Mutating a minibinder against lysozyme

The target is lysozyme: MIDIEQLKADLRRDEGTRAKPYRDTVGKLTIGVGRNLDDVGLVPGEIELLLSNDTHTVVAALNQHCPWWVELPEPQGRALANMCFNLGVTRLLGFKKMLAALEARQFHTAADEALDSKWARQVKGRATRIAALYRTT

The starting minibinder is: QSEEKRRIYKEAARADNKAHNEYRSFLRANGGYLGPENLEEYQRLYKAMVETFKRFLEILKSF

Modelled complex:
């Protein structure tokens, strides 16, 4: 009967443990403990874990840089988090007028400022949906 | 009480930010490569970060 924990230990040693993707000896995109992304990819449970971790990153960034966001109504908070996920926090913080409007609960102004941007022209329908969330009553 | 609620979630957010930052800093310091000698610390930091986030979300639900 095999020892699964010893097998895992042996695989971590023999495959290595990599947090960043790399190309294996035949050119396949690989990550973690020998996971072939080109041929195997991710399964639904793994995808959900990644999404949970990436959502956590957004929440942590907003707690640090926009701590007032927790007190926003649910639609507006969700819209801001969506923008942060898409842009990253550094680019989001450049939306100074939008963020000031959100903090002041001037939600129609915040929606207008979000739409008046290069980002809105690039993401199109996503910006429209986010602006609609900002305007939700 | 609004001030008490703000104090509670701010404290939980600070704890989660600290745990999140320690986890991310550990990953950056290792450049995406994790040897056998670093795996236990990685797992400890990840577990701590997951727990502080779970607590933060639970506190938010109480508001």
């Amino acid at each position: 009967m095999i020892d699964i924990e010893q097998l895992k230990a042996d695989l971590r040693r023999d495959e290595g443990t990599r947090a960043k993707p790399y190309r294996d000896t035949v050119g396949k995109l690989t990550i973690g403990v020998g996971r072939n992304l080109d041929d195997v990819g991710l399964v639904p449970g793994e995808i959900e874990l990644l999404l949970s971790n990436d959502t956590h990153t957004v929440v942590a960034a907003l707690n640090q840089h926009c701590p007032w966001w927790v007190e926003l109504p649910e639609p507006q908070g969700r819209a801001l988090a969506n923008m942060c996920f898409n842009l990253g926090v550094t680019r989001l913080l450049g939306f100074k007028k939008m963020l000031a409007a959100l903090e002041a609960r001037q939600f129609h102004t915040a929606a207008d400022e979000a739409l008046d941007s290069k980002w809105a022209r690039q993401v199109k329908g996503r910006a429209t949906r986010i602006a609609a969330l900002y305007r939700t009553t | 009480q609004s001030e008490e609620k703000r104090r509670i979630y701010k404290e939980a957010a600070r704890a989660d930010n600290k745990a999140h930052n320690e986890y991310r800093s550990f990953l950056r310091a290792n450049g995406g490569y994790l040897g056998p000698e670093n795996l236990e610390e990685y797992q400890r930091l990840y577990k701590a970060m997951v727990e502080t986030f779970k607590r933060f979300l639970e506190i938010l639900k109480s508001f």

Every structure here is computed, and every effect on binding is a prediction drawn from those structures rather than a measurement.

Mutant 1. We begin with R6Y/F53R, and set it against the starting design, our first template: the mutant is predicted to bind more weakly. In the template, the binder's R6, on helix 1, forms a salt bridge with lysozyme's E71, while its F53, on helix 2, lies against the target's H56 and V59. The mutant has no reliable docked position, so we cannot read its contacts. Losing a charge pair could hurt, as could putting a charge beside a valine, but we cannot separate the two. The template stays.

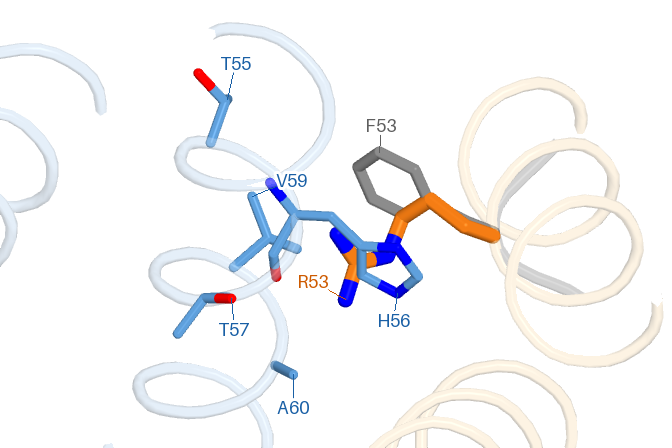
F53R near target T55, H56, T57, V59 and A60, with the mutant laid onto the earlier design's pose, the old side chain gray, the new one orange and the target's residues blue. Dashes in these pictures mark polar contacts in a single prediction; the description keeps to bonds found in a majority of the models.

Mutant 2. One would expect D16Q, compared with the template, to bind more weakly. The binder's D16, on helix 1, touches and hydrogen-bonds to the target's H56. With glutamine there, the model cannot settle on a pose. Perhaps this longer, neutral but still polar side chain gives up the aspartate's interaction and offers little in return. We keep D16.

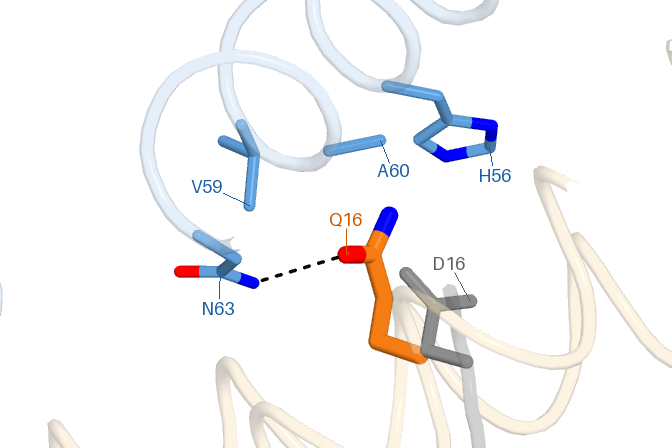
D16Q, with target H56, V59, A60 and N63.

Mutant 3. Our model estimates that Q1L boosts binding. Glutamine at the binder's N-terminal tip has no lasting contact with lysozyme, whereas leucine rests on the target's E71. Glutamate has a short hydrocarbon stretch behind its charge, and leucine may be covering that. The binder's L60 also comes to touch the target's V70. This becomes the template.

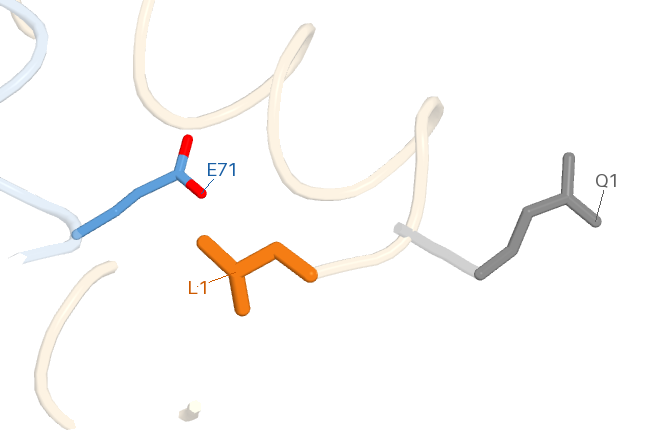
Q1L beside target E71, with the old binder laid onto the new pose.

Mutant 4. So, Y9N/A13H versus the template: the mutant is predicted to bind far more weakly. Both positions are on helix 1. The binder's Y9 leans on the target's V70 and E71 and hydrogen-bonds to E71, and its A13 touches the target's N63. The mutant yields no trustworthy pose. Asparagine is probably too short to do the tyrosine's job, and histidine may be a poor fit near N63, but either could be responsible. We take neither forward.

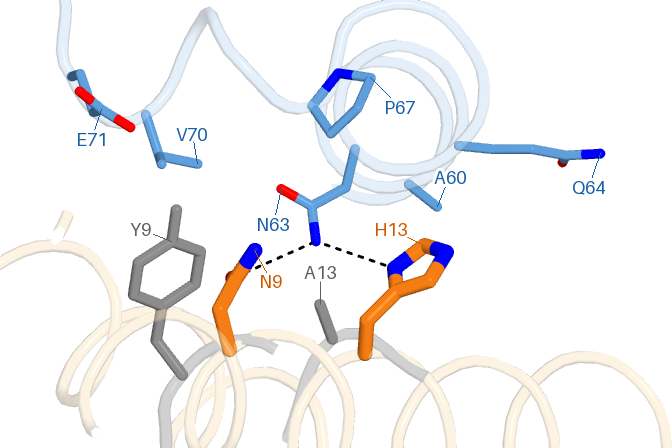
Y9N/A13H, with target A60, N63, Q64, P67, V70 and E71.

Mutant 5. We would expect H20F to bind more tightly than the template. The binder's H20, on helix 1, sits against the target's H56, T57 and A60, with a hydrogen bond to T57. Phenylalanine keeps the same three neighbours and gives up that bond. This suggests that the patch, with its threonine and alanine methyl groups, values a nonpolar ring more than a polar partner. F20 goes into the template.

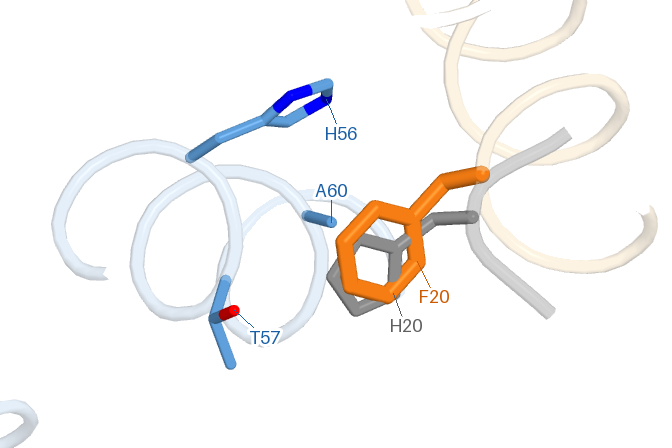
H20F, with target H56, T57 and A60.

Mutant 6. Our model estimates that Y9R diminishes binding. You might imagine arginine pairing with the target's E71, but it touches V70 instead and hydrogen-bonds to that residue's backbone. Both of the tyrosine's interactions with E71 disappear. Meanwhile the binder's F56 trades the target's N63 for V70, and its L60 leaves V70. Tyrosine seems to suit this spot because it offers a ring for packing and a hydroxyl for the glutamate. Y9 stays.

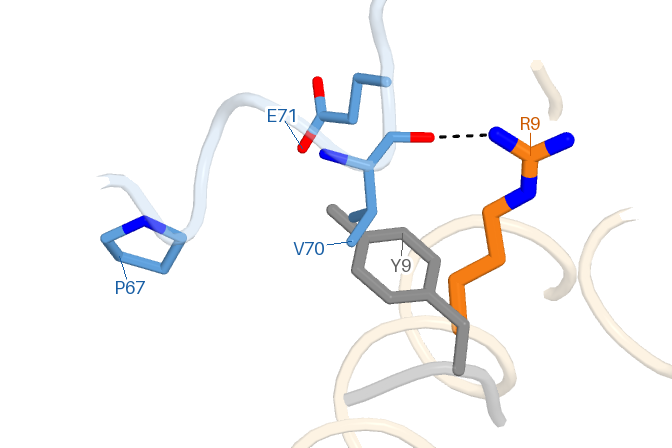
Y9R, with target P67, V70 and E71.

Mutant 7. Now D16F/M49E versus the template: the prediction is tighter binding. Where the binder's D16 reaches only the target's H56, F16 spreads across H56, V59 and A60, though without the hydrogen bond. On helix 2, E49 keeps the methionine's contact with H56 and adds a hydrogen bond to it. The binder's N17 also engages the target's A60 and N63, while its A13 and F56 ease away from N63 and its F20 from H56.

It looks as though two jobs have been reassigned, with position 16 covering a nonpolar surface, which glutamine would do poorly, and position 49 supplying the histidine's acidic partner. Neither mutation is tested alone, so the credit belongs to the pair, and both join the template.

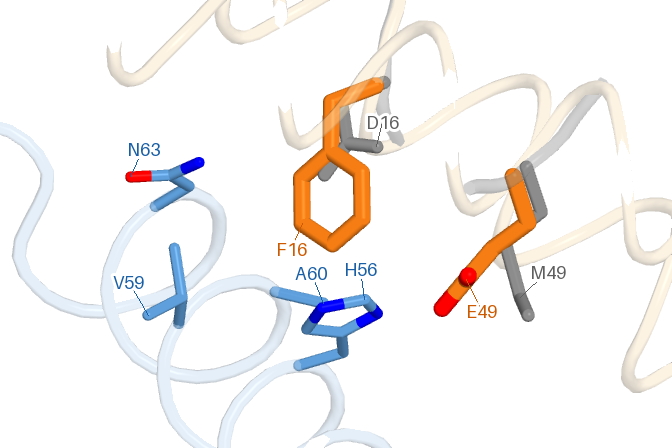
D16F/M49E, with target H56, V59, A60 and N63.

Mutant 8. One would expect E49Y to bind far more weakly than the template. At first sight that is odd, since the tyrosine still touches and hydrogen-bonds to the target's H56, and adds a bond to N53. But look one helical turn away: the binder's Y46 loses both its packing and its hydrogen bond with that same N53. The bulky newcomer may displace a better-placed partner, and it also removes the negative charge beside H56. We keep E49.

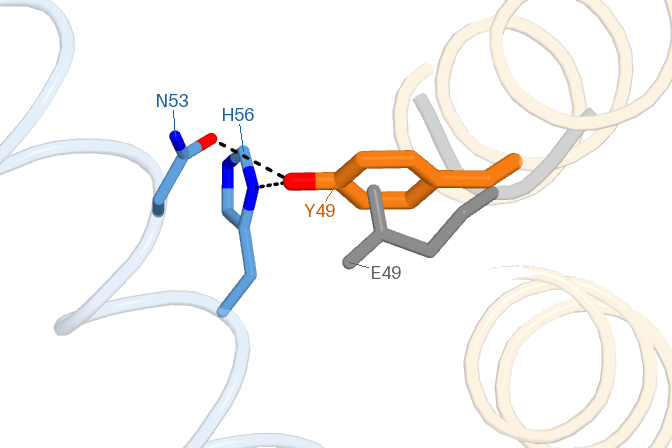
E49Y, with target N53 and H56.

Mutant 9. By our model's estimate, F56Q greatly diminishes binding. The binder's F56, on helix 2, rests on the target's V59; glutamine abandons that for a hydrogen bond to N63. The binder's Y9 lets go of the target's E71 as well. There are gains, as the binder's F20 returns to H56 and its loop residues G32 and L34 make backbone hydrogen bonds with the target's A19 and T17. Apparently these cannot make up for the lost nonpolar packing and tyrosine contacts. F56 stays.

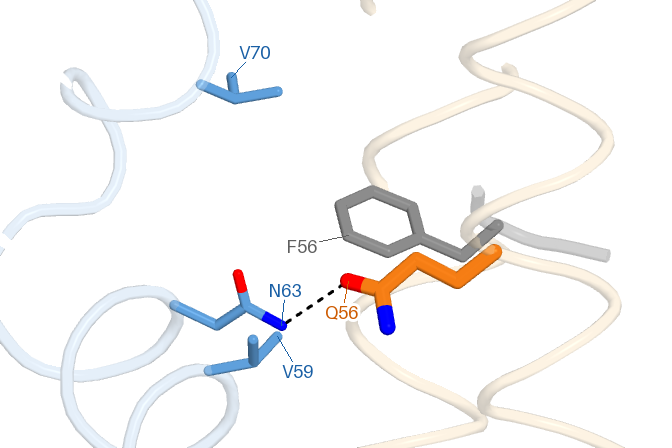
F56Q, with target V59, N63 and V70.

Mutant 10. So, R24S/L39D versus the template: weaker binding is predicted. At binder position 24, on helix 1, neither arginine nor serine holds a contact with the target. On helix 2, L39 lies against the target's R12, and aspartate loses that contact without forming the salt bridge you might anticipate. The binder's F56 picks up the target's N63, but its Y46 comes off N53. We cannot apportion the loss between the mutations, and we drop both.

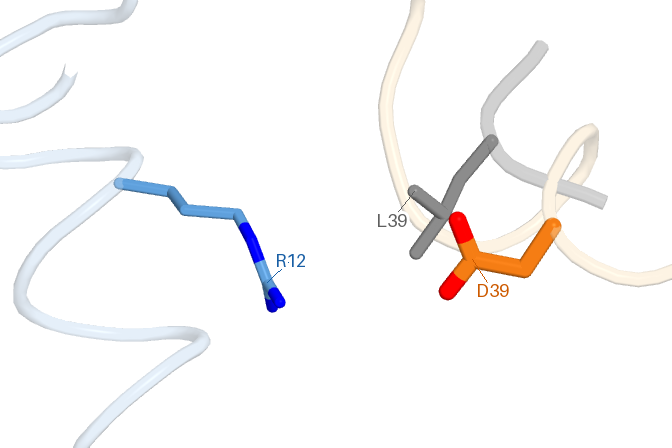
L39D beside target R12.

Mutant 11. We would expect R24L/G32Y to bind about as tightly as the template. Binder position 24 still has no consistent contact, and in the binder's loop, tyrosine merely grazes the target's A19, just as glycine does. The only gain is the binder's F20 touching the target's H56. The big new ring seems to find little to cover, and the template is unchanged.

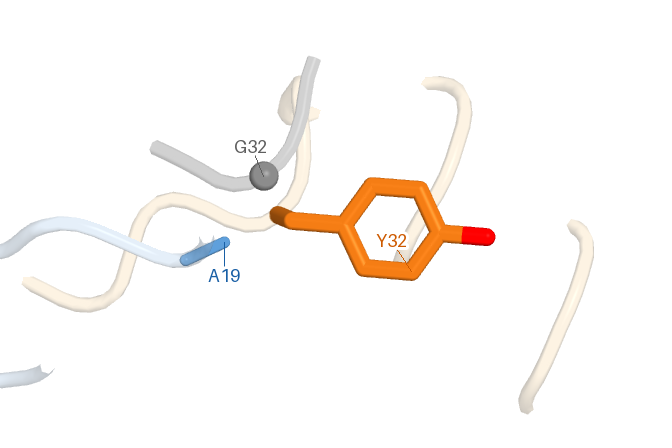
G32Y beside target A19.

Mutant 12. Our model estimates that L1H/F20Y reduces binding. Histidine at the binder's tip loses the leucine's contact with the target's E71. Y20 keeps the phenylalanine's packing on the target's T57 and A60 and adds a hydrogen bond to T57. At the target's V70, the binder's F56 replaces its L60. The result fits our earlier preference for nonpolar residues at both positions, although it does not tell us which mutation is costly. L1 and F20 remain.

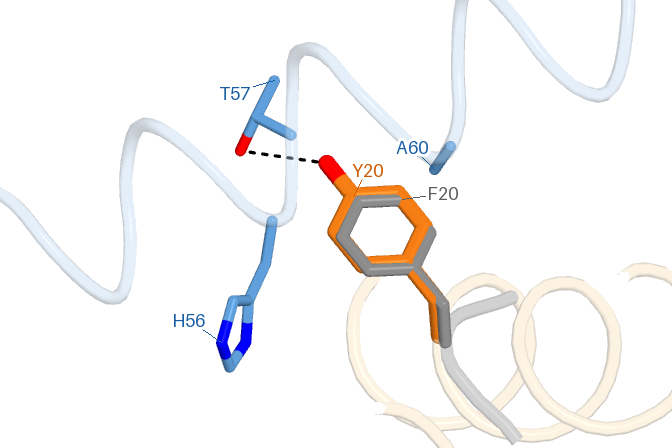
F20Y, with target H56, T57 and A60.

Mutant 13. Next, Y46S/L60F versus the template: the mutant is predicted to bind much more weakly. Both mutations are on helix 2. Serine loses the tyrosine's packing and hydrogen bond with the target's N53, while F60 touches the target's V70 as leucine does. The binder's F56 also reaches V70 and its F20 reaches H56, but its Y9 loses E71. The serine is probably too short, and the new ring may crowd the V70 region; either or both could matter. We keep the template.

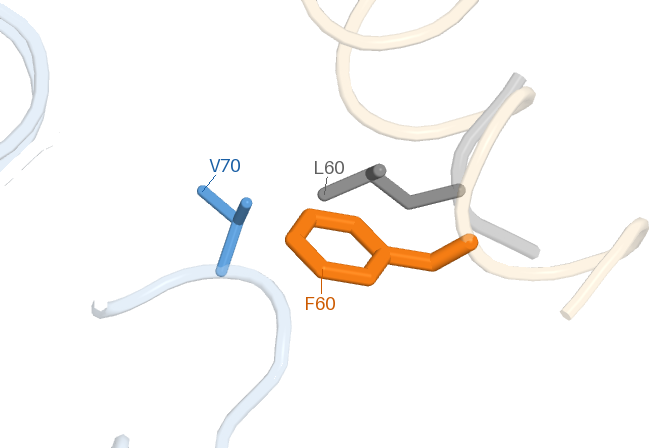
L60F beside target V70.

Mutant 14. One would expect R24L on its own to bind far more weakly than the template. The binder's arginine has no stable contact, and leucine only brushes the target's T57. The changes are elsewhere: the binder's Y46 loses the target's N53, its F20 moves from A60 to H56, and its Y33 and L34 engage R12. That suggests a shift in how the binder sits. The contacts do not explain why it happens, or why the same mutation is tolerated alongside G32Y. R24 stays.

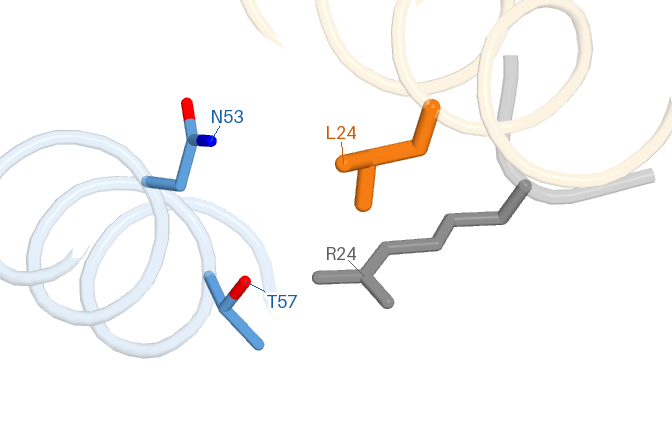
R24L, with target N53 and T57.

Mutant 15. Our model estimates that R24K/L60N sharply diminishes binding. The binder's K24 keeps the positive charge and just skims the target's T57. Its N60 hardly reaches the target's V70, where leucine packs, and its Y9 again loses E71. A small polar residue is plausibly a poor partner for valine, but mutant 14 warns us against assuming that position 24 is harmless. Neither mutation is kept.

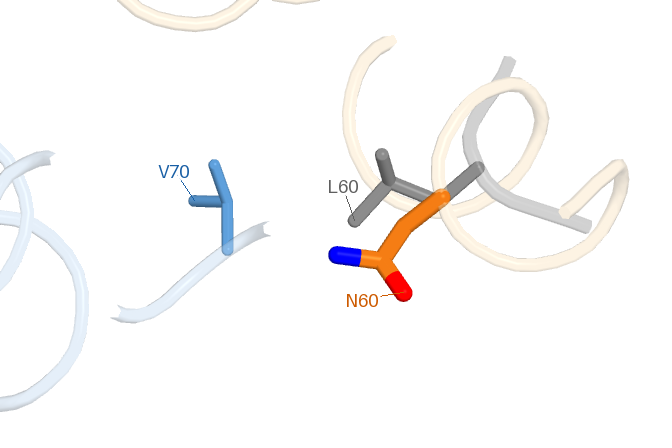
L60N beside target V70.

Mutant 16. So, A13M/E22D versus the template: the mutant is predicted to bind more tightly. Both positions are on helix 1. The binder's A13 by now scarcely touches the target's N63, whereas methionine settles against both N63 and V70. Position 22 has no regular target contact with either acid. The binder's F20 regains the target's H56, and its F56 regains N63. A flexible nonpolar chain filling a gap is the natural reading, though we have no mutant that separates it from E22D. We keep both.

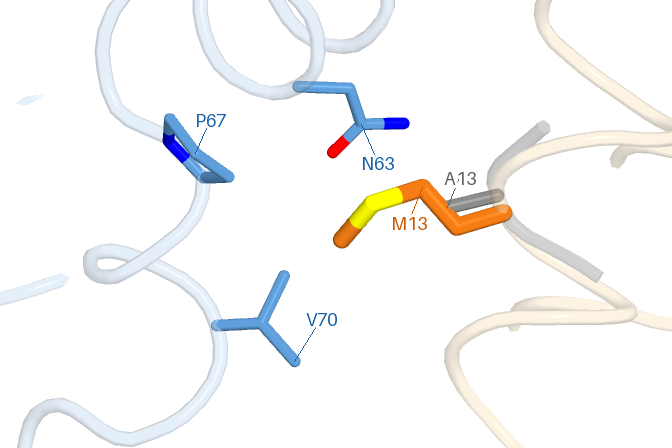
A13M, with target N63, P67 and V70.

That gives us the best design overall, Q1L/A13M/D16F/H20F/E22D/M49E, with a confidently modelled interface and far better predicted binding than the start.

Its sequence is: LSEEKRRIYKEAMRAFNKAFNDYRSFLRANGGYLGPENLEEYQRLYKAEVETFKRFLEILKSF

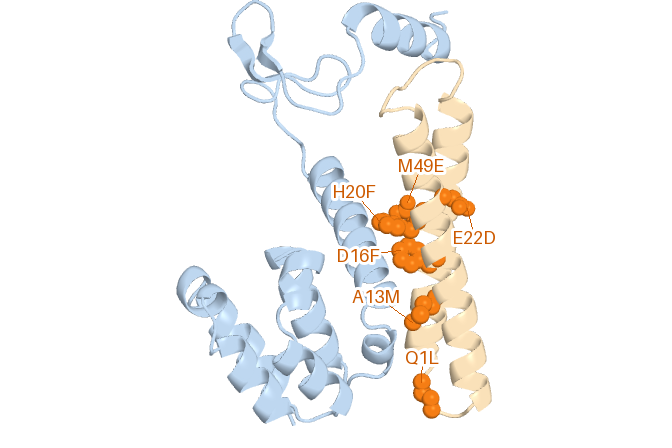
The final complex, with the target pale blue, the binder pale orange and the side chains that differ from the start as orange spheres.

What, then, does lysozyme want from a binder? The predictions favor nonpolar cover over its helical surface at H56, T57, V59 and A60, supplied by the binder's phenylalanines at 16, 20, 53 and 56. They favor extending that cover toward the target's N63, V70 and E71 with flexible hydrophobic side chains, here the binder's M13, L60 and L1.

Around that core, they favor a few well-placed polar partners: the binder's R6 and Y9 for the target's E71, its Y46 for N53, its E49 for H56 and its N17 for N63. The two tyrosines deserve particular care, since every mutant that loses either one's hold on its partner is predicted to bind more weakly.

The predictions argue against trading nonpolar packing for a hydrogen bond at binder position 56, against a bulky aromatic at 49, and against counting on an opposite charge to form a salt bridge. They also counsel caution with the binder's R24: a residue with no steady target contact can still matter to predicted binding.